A leucine lies on a helix of an insect glutathione transferase (from Aculeata), among lysines, acidic residues and a nearby loop. This enzyme is our target, and the binder is a nanobody, numbered sequentially along its chain. Every structure and outcome here is computed, and nothing has been measured.

Target sequence: MPLNIHDIRHKIAAFHYEEDEKVKTAKRKAAEETLPFILERLDQQVKENDGYFYDGTLSWADLTFVALLDYLNFMYKSDLIENYENLKLLEKKVLLLPKIKNWIERRPVSEF

Starting nanobody: EVQLVESGGGLVQAGGSLRLSCVASGIILGFHPMAWYRQPPGNERDWVATIYRGELEYADSVKGRFTVSRDNAKNTLYLQMNSLEPEDTATYYCWDVQRDIWGQGTLVTVSS

This is the structural model for those sequences.
Amino acid sequence: MPLNIHDIRHKIAAFHYEEDEKVKTAKRKAAEETLPFILERLDQQVKENDGYFYDGTLSWADLTFVALLDYLNFMYKSDLIENYENLKLLEKKVLLLPKIKNWIERRPVSEF
Amino acid sequence: EVQLVESGGGLVQAGGSLRLSCVASGIILGFHPMAWYRQPPGNERDWVATIYRGELEYADSVKGRFTVSRDNAKNTLYLQMNSLEPEDTATYYCWDVQRDIWGQGTLVTVSS
Repeated sequence: MPLNIHDIRHKIAAFHYEEDEKVKTAKRKAAEETLPFILERLDQQVKENDGYFYDGTLSWADLTFVALLDYLNFMYKSDLIENYENLKLLEKKVLLLPKIKNWIERRPVSEF
Repeated sequence: EVQLVESGGGLVQAGGSLRLSCVASGIILGFHPMAWYRQPPGNERDWVATIYRGELEYADSVKGRFTVSRDNAKNTLYLQMNSLEPEDTATYYCWDVQRDIWGQGTLVTVSS
């Protein structure tokens, strides 16, 4: 797993579970100021490694990131990777291309 | 819990049009990959179309006749079906690709 994904999860969870609306707003603002730097680094890492986080090939880091992204988007209430083209291409490779191919062959796909 | 409910099916003459709706609850459709499948009577489910972040793909058999769209305000996915042919007769399903959740389907019957 890329080390920065833990930072993303921590920052989002900190405001998501905060019950005091003033503190929640402050925590969300802090996350919004920090997340772009983390996501930009992850996006560049995928670009530099031929479309994957490590070694130019599919790994647990890629699978874990894509699996967590759904939960992170839910907590964030927005699309974390909307502006990050290499992360979106990674998500598409992991999530959609194998599943669409299997269902063109008329079979439900497993989650991996 | 995510639930998907299709509607808009019915009987239509060849050459006609129908618009199917898939209303989602428990998620915001705006960034979830979604697909349309259909199951002709006595056959397996066939892929029809996929939407991923505004990117659209269609099965060759429906290109130019079917259009997928999404209305985020209504949390609804649409399938506009034009120039319908008897071969389009099927139960149509929407599918949340990542969560592997299917709707119950809506029947489309195209008569000559």

The starting design is the first running best, although the model cannot place it reliably on the target.

Round 1 swaps F31R in CDR1 and Y52L in CDR2. Scoring against the target places the pair below the running best in predicted binding. Two aromatic rings are removed, but with neither design reliably docked, contacts cannot explain the drop.

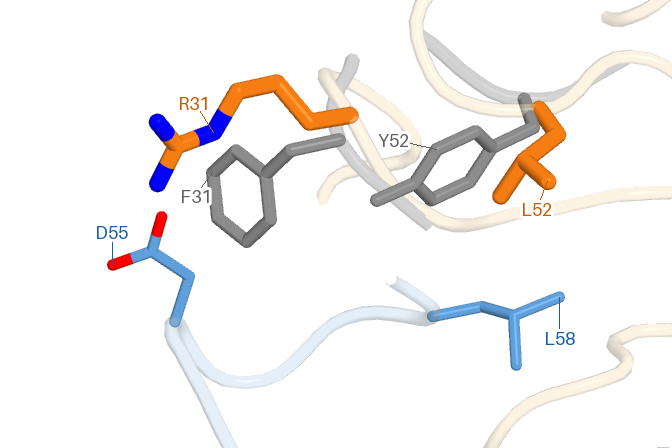
F31R and Y52L near target Asp55 and Leu58, with the old binder laid onto the new pose (old side chains gray, new ones orange, target residues blue). In every panel, a dashed line is a polar contact in that particular model; the text follows the consensus of the predictions, so the two can differ.

In round 2, R53K in CDR2 with D100R in CDR3 likely makes a looser binder, as modelled. One swap keeps a positive charge and the other reverses a negative one. The placement remains too uncertain to interpret.

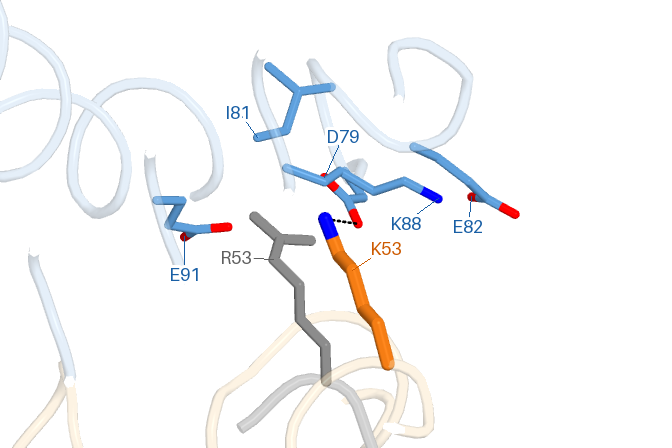
R53K near target Asp79, Lys88 and Glu91.

In round 3, it would seem that R53S with D100E leaves predicted affinity lower. The binder loses a long basic side chain and lengthens an acidic one, again without a settled position. The starting design stays.

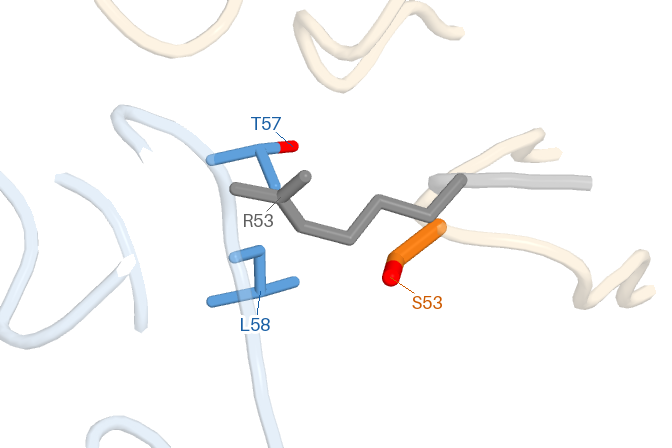
R53S near target Thr57 and Leu58, with the old binder laid onto the new pose.

As for round 4, with P33L in CDR1 and V97R in CDR3, the binder is predicted to bind far better. A defined interface appears. The binder's Leu33 and Arg97 both rest against target Leu95, while Arg97 also hydrogen-bonds to that leucine's backbone and touches target Lys101.

Leucine offers a nonpolar surface, and arginine combines a hydrocarbon stem with a hydrogen-bonding tip, so together they plausibly suit both parts of target Leu95. Neither can be credited alone, and both are carried forward.

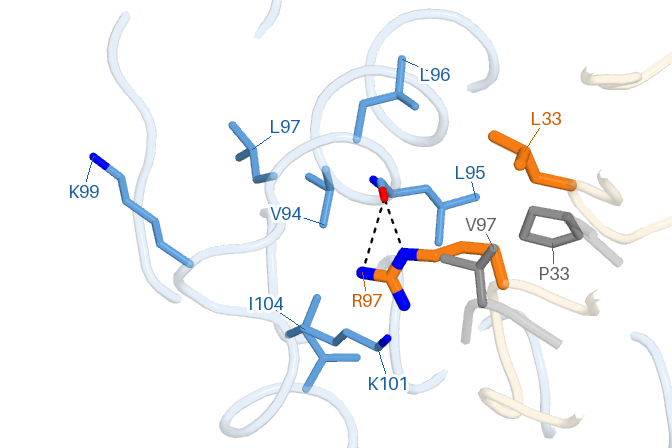
P33L and V97R near target Leu95, Leu96 and Lys101.

Round 5 tries H32R in CDR1 and R99K in CDR3. By the model's reckoning, the variant binds about as well as the running best. Binder position 32 trades a hydrogen bond with target Asp70 for a salt bridge, and Lys99 keeps the bridge that Arg99 made there. However, the binder's Arg97 and Asp100 lose touch with target Lys101, which costs Asp100 a salt bridge. Gain and loss may cancel, and neither swap is kept.

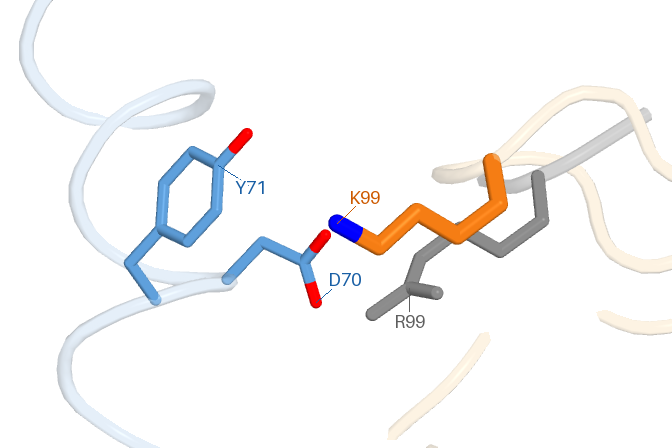
R99K near target Asp70 and Tyr71.

Swap in E55D and L56I, both in CDR2, for round 6, and the binder is predicted to end up stronger. Its Asp55 bridges to target Lys92 just as Glu55 did, and position 56 has no lasting contact before or after. Binder Ile28 also comes away from target Lys77. A shorter acid might hold the bridge with less flexibility, but the contacts do not explain the gain. Both swaps join the running best.

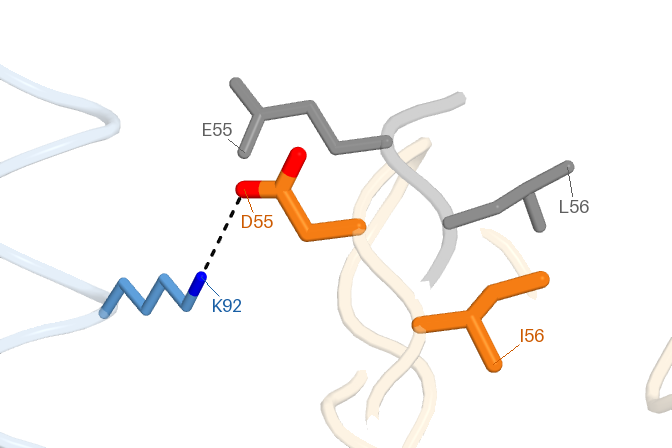
E55D and L56I near target Lys92.

Scoring of round 7's Y52M and R53N places predicted binding far below the running best. The binder's Tyr52 had hydrogen-bonded to target Glu91 and the Lys88 backbone while lying against Glu91, Lys92 and Leu95. Its Arg53 had bridged target Asp79 and Glu91 and leaned on Ile81 and Lys88. Methionine lacks the hydroxyl, asparagine lacks the charge, and the variant no longer docks reliably.

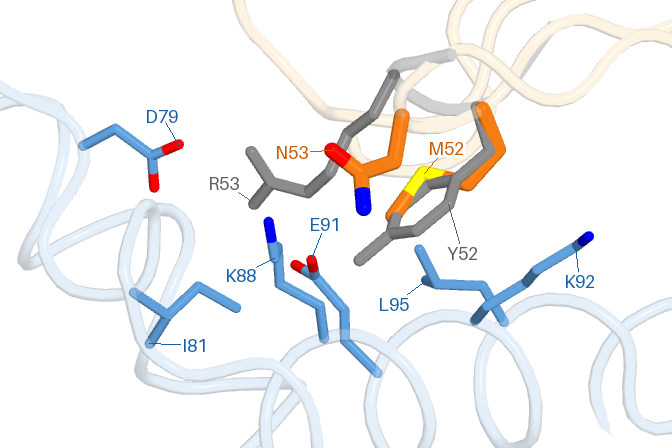
Y52M and R53N, laid onto the earlier design's pose, near target Asp79, Lys88, Glu91 and Lys92.

In round 8, R53T alone likely makes a much looser binder, according to the model. No dependable placement survives. Threonine is short and neutral, so it presumably cannot span target Asp79 and Glu91 as arginine does. This single swap shows how much the modelled interface depends on binder Arg53.

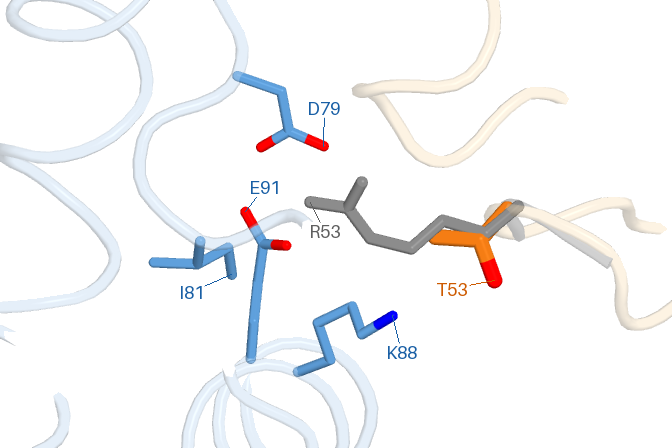
R53T, laid onto the earlier design's pose, near target Asp79, Ile81, Lys88 and Glu91.

In round 9, it would seem that L33P with Y52R leaves computed affinity far lower. The binder gives up the leucine that nestled against target Leu95 and Leu96, along with the tyrosine beside target Glu91. Its position becomes uncertain, and either swap could be responsible.

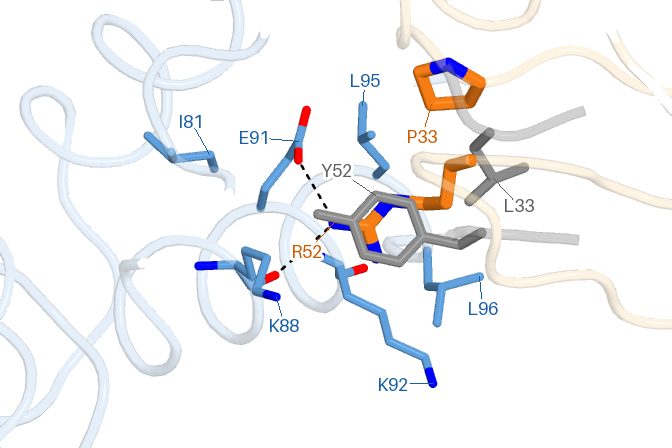
L33P and Y52R near target Glu91, Lys92, Leu95 and Leu96.

As for round 10, with L33W and Q98V in CDR3, the binder is expected to bind much worse. Its Gln98 had lain against target Asp70 and Leu95. Valine is shorter and nonpolar, while tryptophan may be too bulky beside the target's two leucines. With no trustworthy docking, these explanations remain guesses.

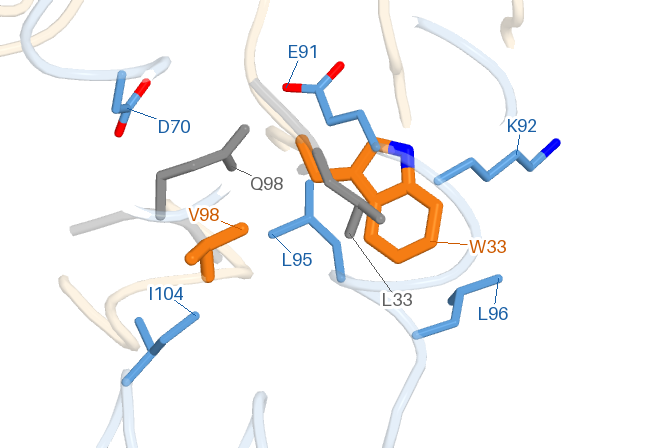
L33W and Q98V near target Asp70, Leu95 and Leu96.

Round 11 brings Y52E and R99D. By the model's reckoning, this variant is far weaker than the running best. It cannot be placed with any certainty. Both swaps put an acid where the binder faced a target acid, Glu91 for position 52 and Asp70 for position 99, so repulsion may compound the loss of the old bonds.

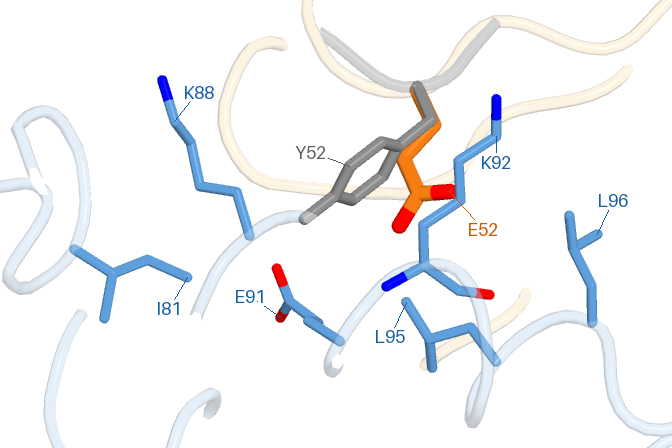
Y52E, laid onto the earlier design's pose, near target Lys88, Glu91 and Lys92.

Swap in R97V and Q98H for round 12, and the binder is predicted to end up much weaker. Its Val97 still touches target Leu95 but lacks arginine's hydrogen bond to the backbone. Binder His98 keeps glutamine's contacts and adds a hydrogen bond to target Glu91. The whole nanobody shifts, and its Tyr52 leaves target Leu95. A new bond is evidently no guarantee of a better design.

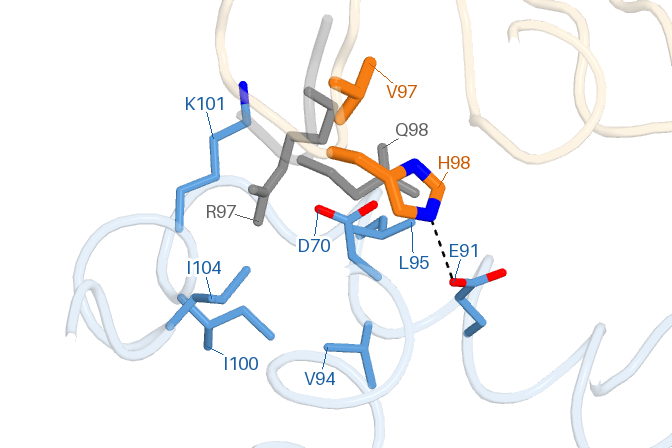
R97V and Q98H near target Asp70, Glu91 and Leu95.

Scoring of round 13's F31V and R99Y places predicted binding below the running best. The binder's Phe31 had covered target Asn73, Ser78 and Asp79, whereas the smaller valine reaches only Asp79. At binder position 99, tyrosine turns the salt bridge with target Asp70 into a neutral hydrogen bond. Either loss could contribute.

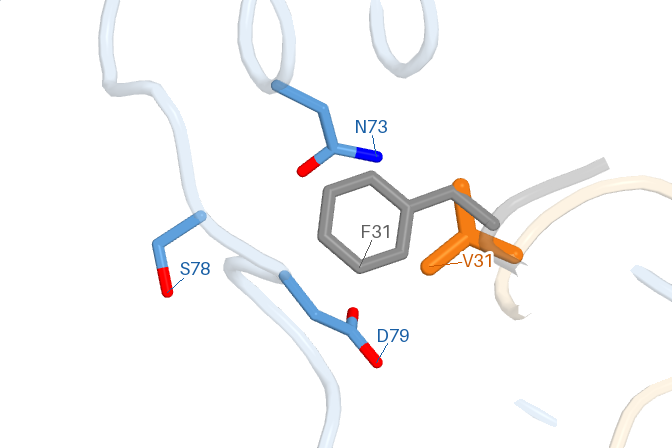
F31V near target Asn73, Ser78 and Asp79.

In round 14, Y52R alone likely makes a far looser binder, as computed. The nanobody again has no settled placement. Arginine could in principle pair with target Glu91, yet it fails here even with binder Leu33 intact. Since no replacement tried at position 52 has a ring or a hydroxyl, tyrosine's combination of the two is probably what suits this spot.

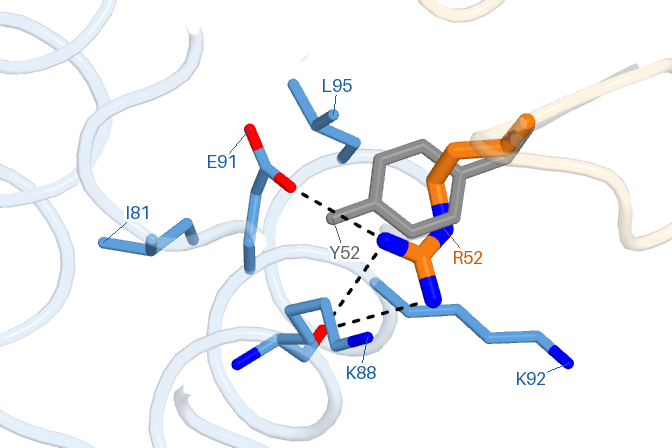
Y52R near target Lys88, Glu91, Lys92 and Leu95.

In round 15, it would seem that H32Y with R97V leaves predicted affinity much lower. The binder residues that hydrogen-bonded to target Asp70 and the Leu95 backbone are both replaced, and the docking becomes unreliable. Valine at 97 has now featured in two large setbacks, which suggests that arginine matters, though both involved a second swap.

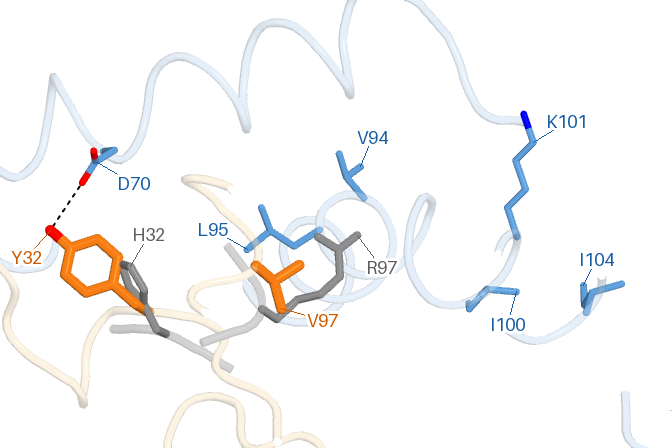
H32Y and R97V near target Asp70 and Leu95.

As for round 16, with F31W alone, the binder is predicted to bind better. Tryptophan keeps phenylalanine's contacts with target Asn73, Ser78 and Asp79 and extends to Lys77. Its broader ring probably covers more of this target loop, outweighing the loss of binder Tyr52's contact with target Leu95. The swap enters the running best.

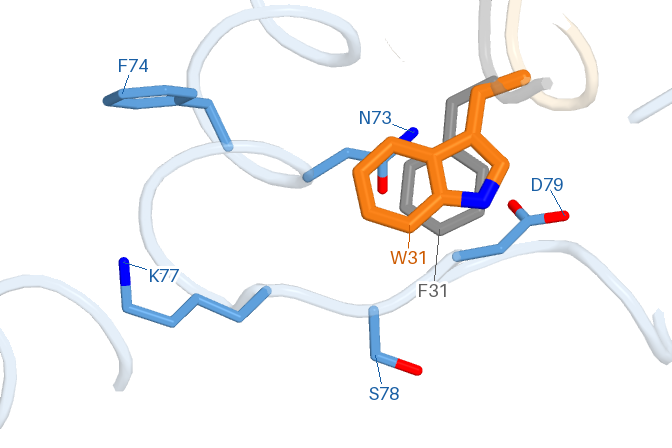
F31W near target Asn73, Lys77, Ser78 and Asp79.

Round 17 tests W31Y and L33F. By the model's reckoning, the variant is a far weaker binder than the running best. Its Tyr31 no longer reaches target Lys77. Its Phe33 still meets target Leu95 and Leu96, but the nanobody shifts, perhaps to accommodate the rigid ring. The two effects cannot be separated.

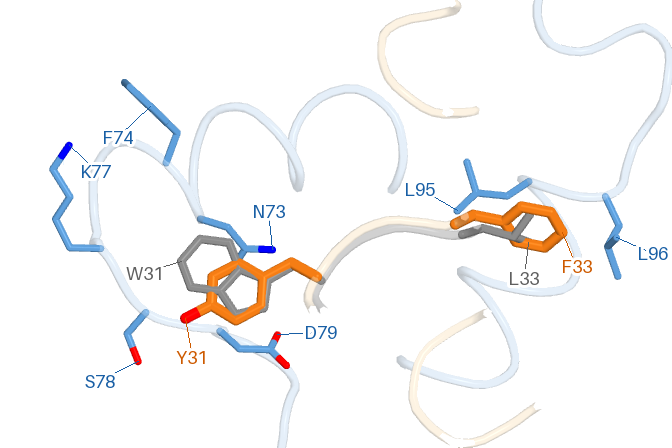
W31Y and L33F near target Asn73, Lys77, Leu95 and Leu96.

The best design overall is that of round 16, carrying F31W, P33L, E55D, L56I and V97R. It has a confidently modelled interface and is predicted to bind far better than the start.

Final nanobody: EVQLVESGGGLVQAGGSLRLSCVASGIILGWHLMAWYRQPPGNERDWVATIYRGDIEYADSVKGRFTVSRDNAKNTLYLQMNSLEPEDTATYYCWDRQRDIWGQGTLVTVSS

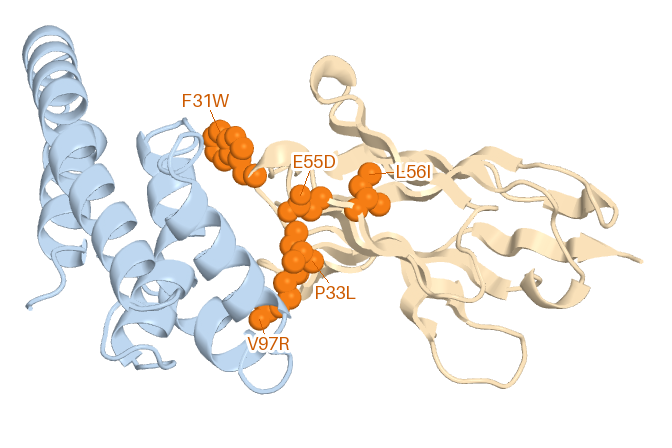
The final complex, with the target pale blue, the binder pale orange and side chains that differ from the start as orange spheres.

For this target, the predictions favor a nonpolar center ringed by matched polar partners. Target Leu95 is met by binder Leu33, Gln98 and Arg97, the last bonding to its backbone. Target Asp70 takes a hydrogen bond from binder His32 and a positive charge at position 99, and target Lys92 takes an acid at 55. These preferences come from paired swaps, so they are tentative.

Single swaps give firmer predicted support to three binder positions: a broad tryptophan at 31 over the target loop from Lys77 to Asp79, tyrosine at 52 beside target Lys88 and Glu91, and arginine at 53 between target Asp79 and Glu91. The predictions argue against replacing that tyrosine or shortening that arginine and, less directly, against proline or aromatic rings at 33, valine at 97, and acids facing the target's own acids.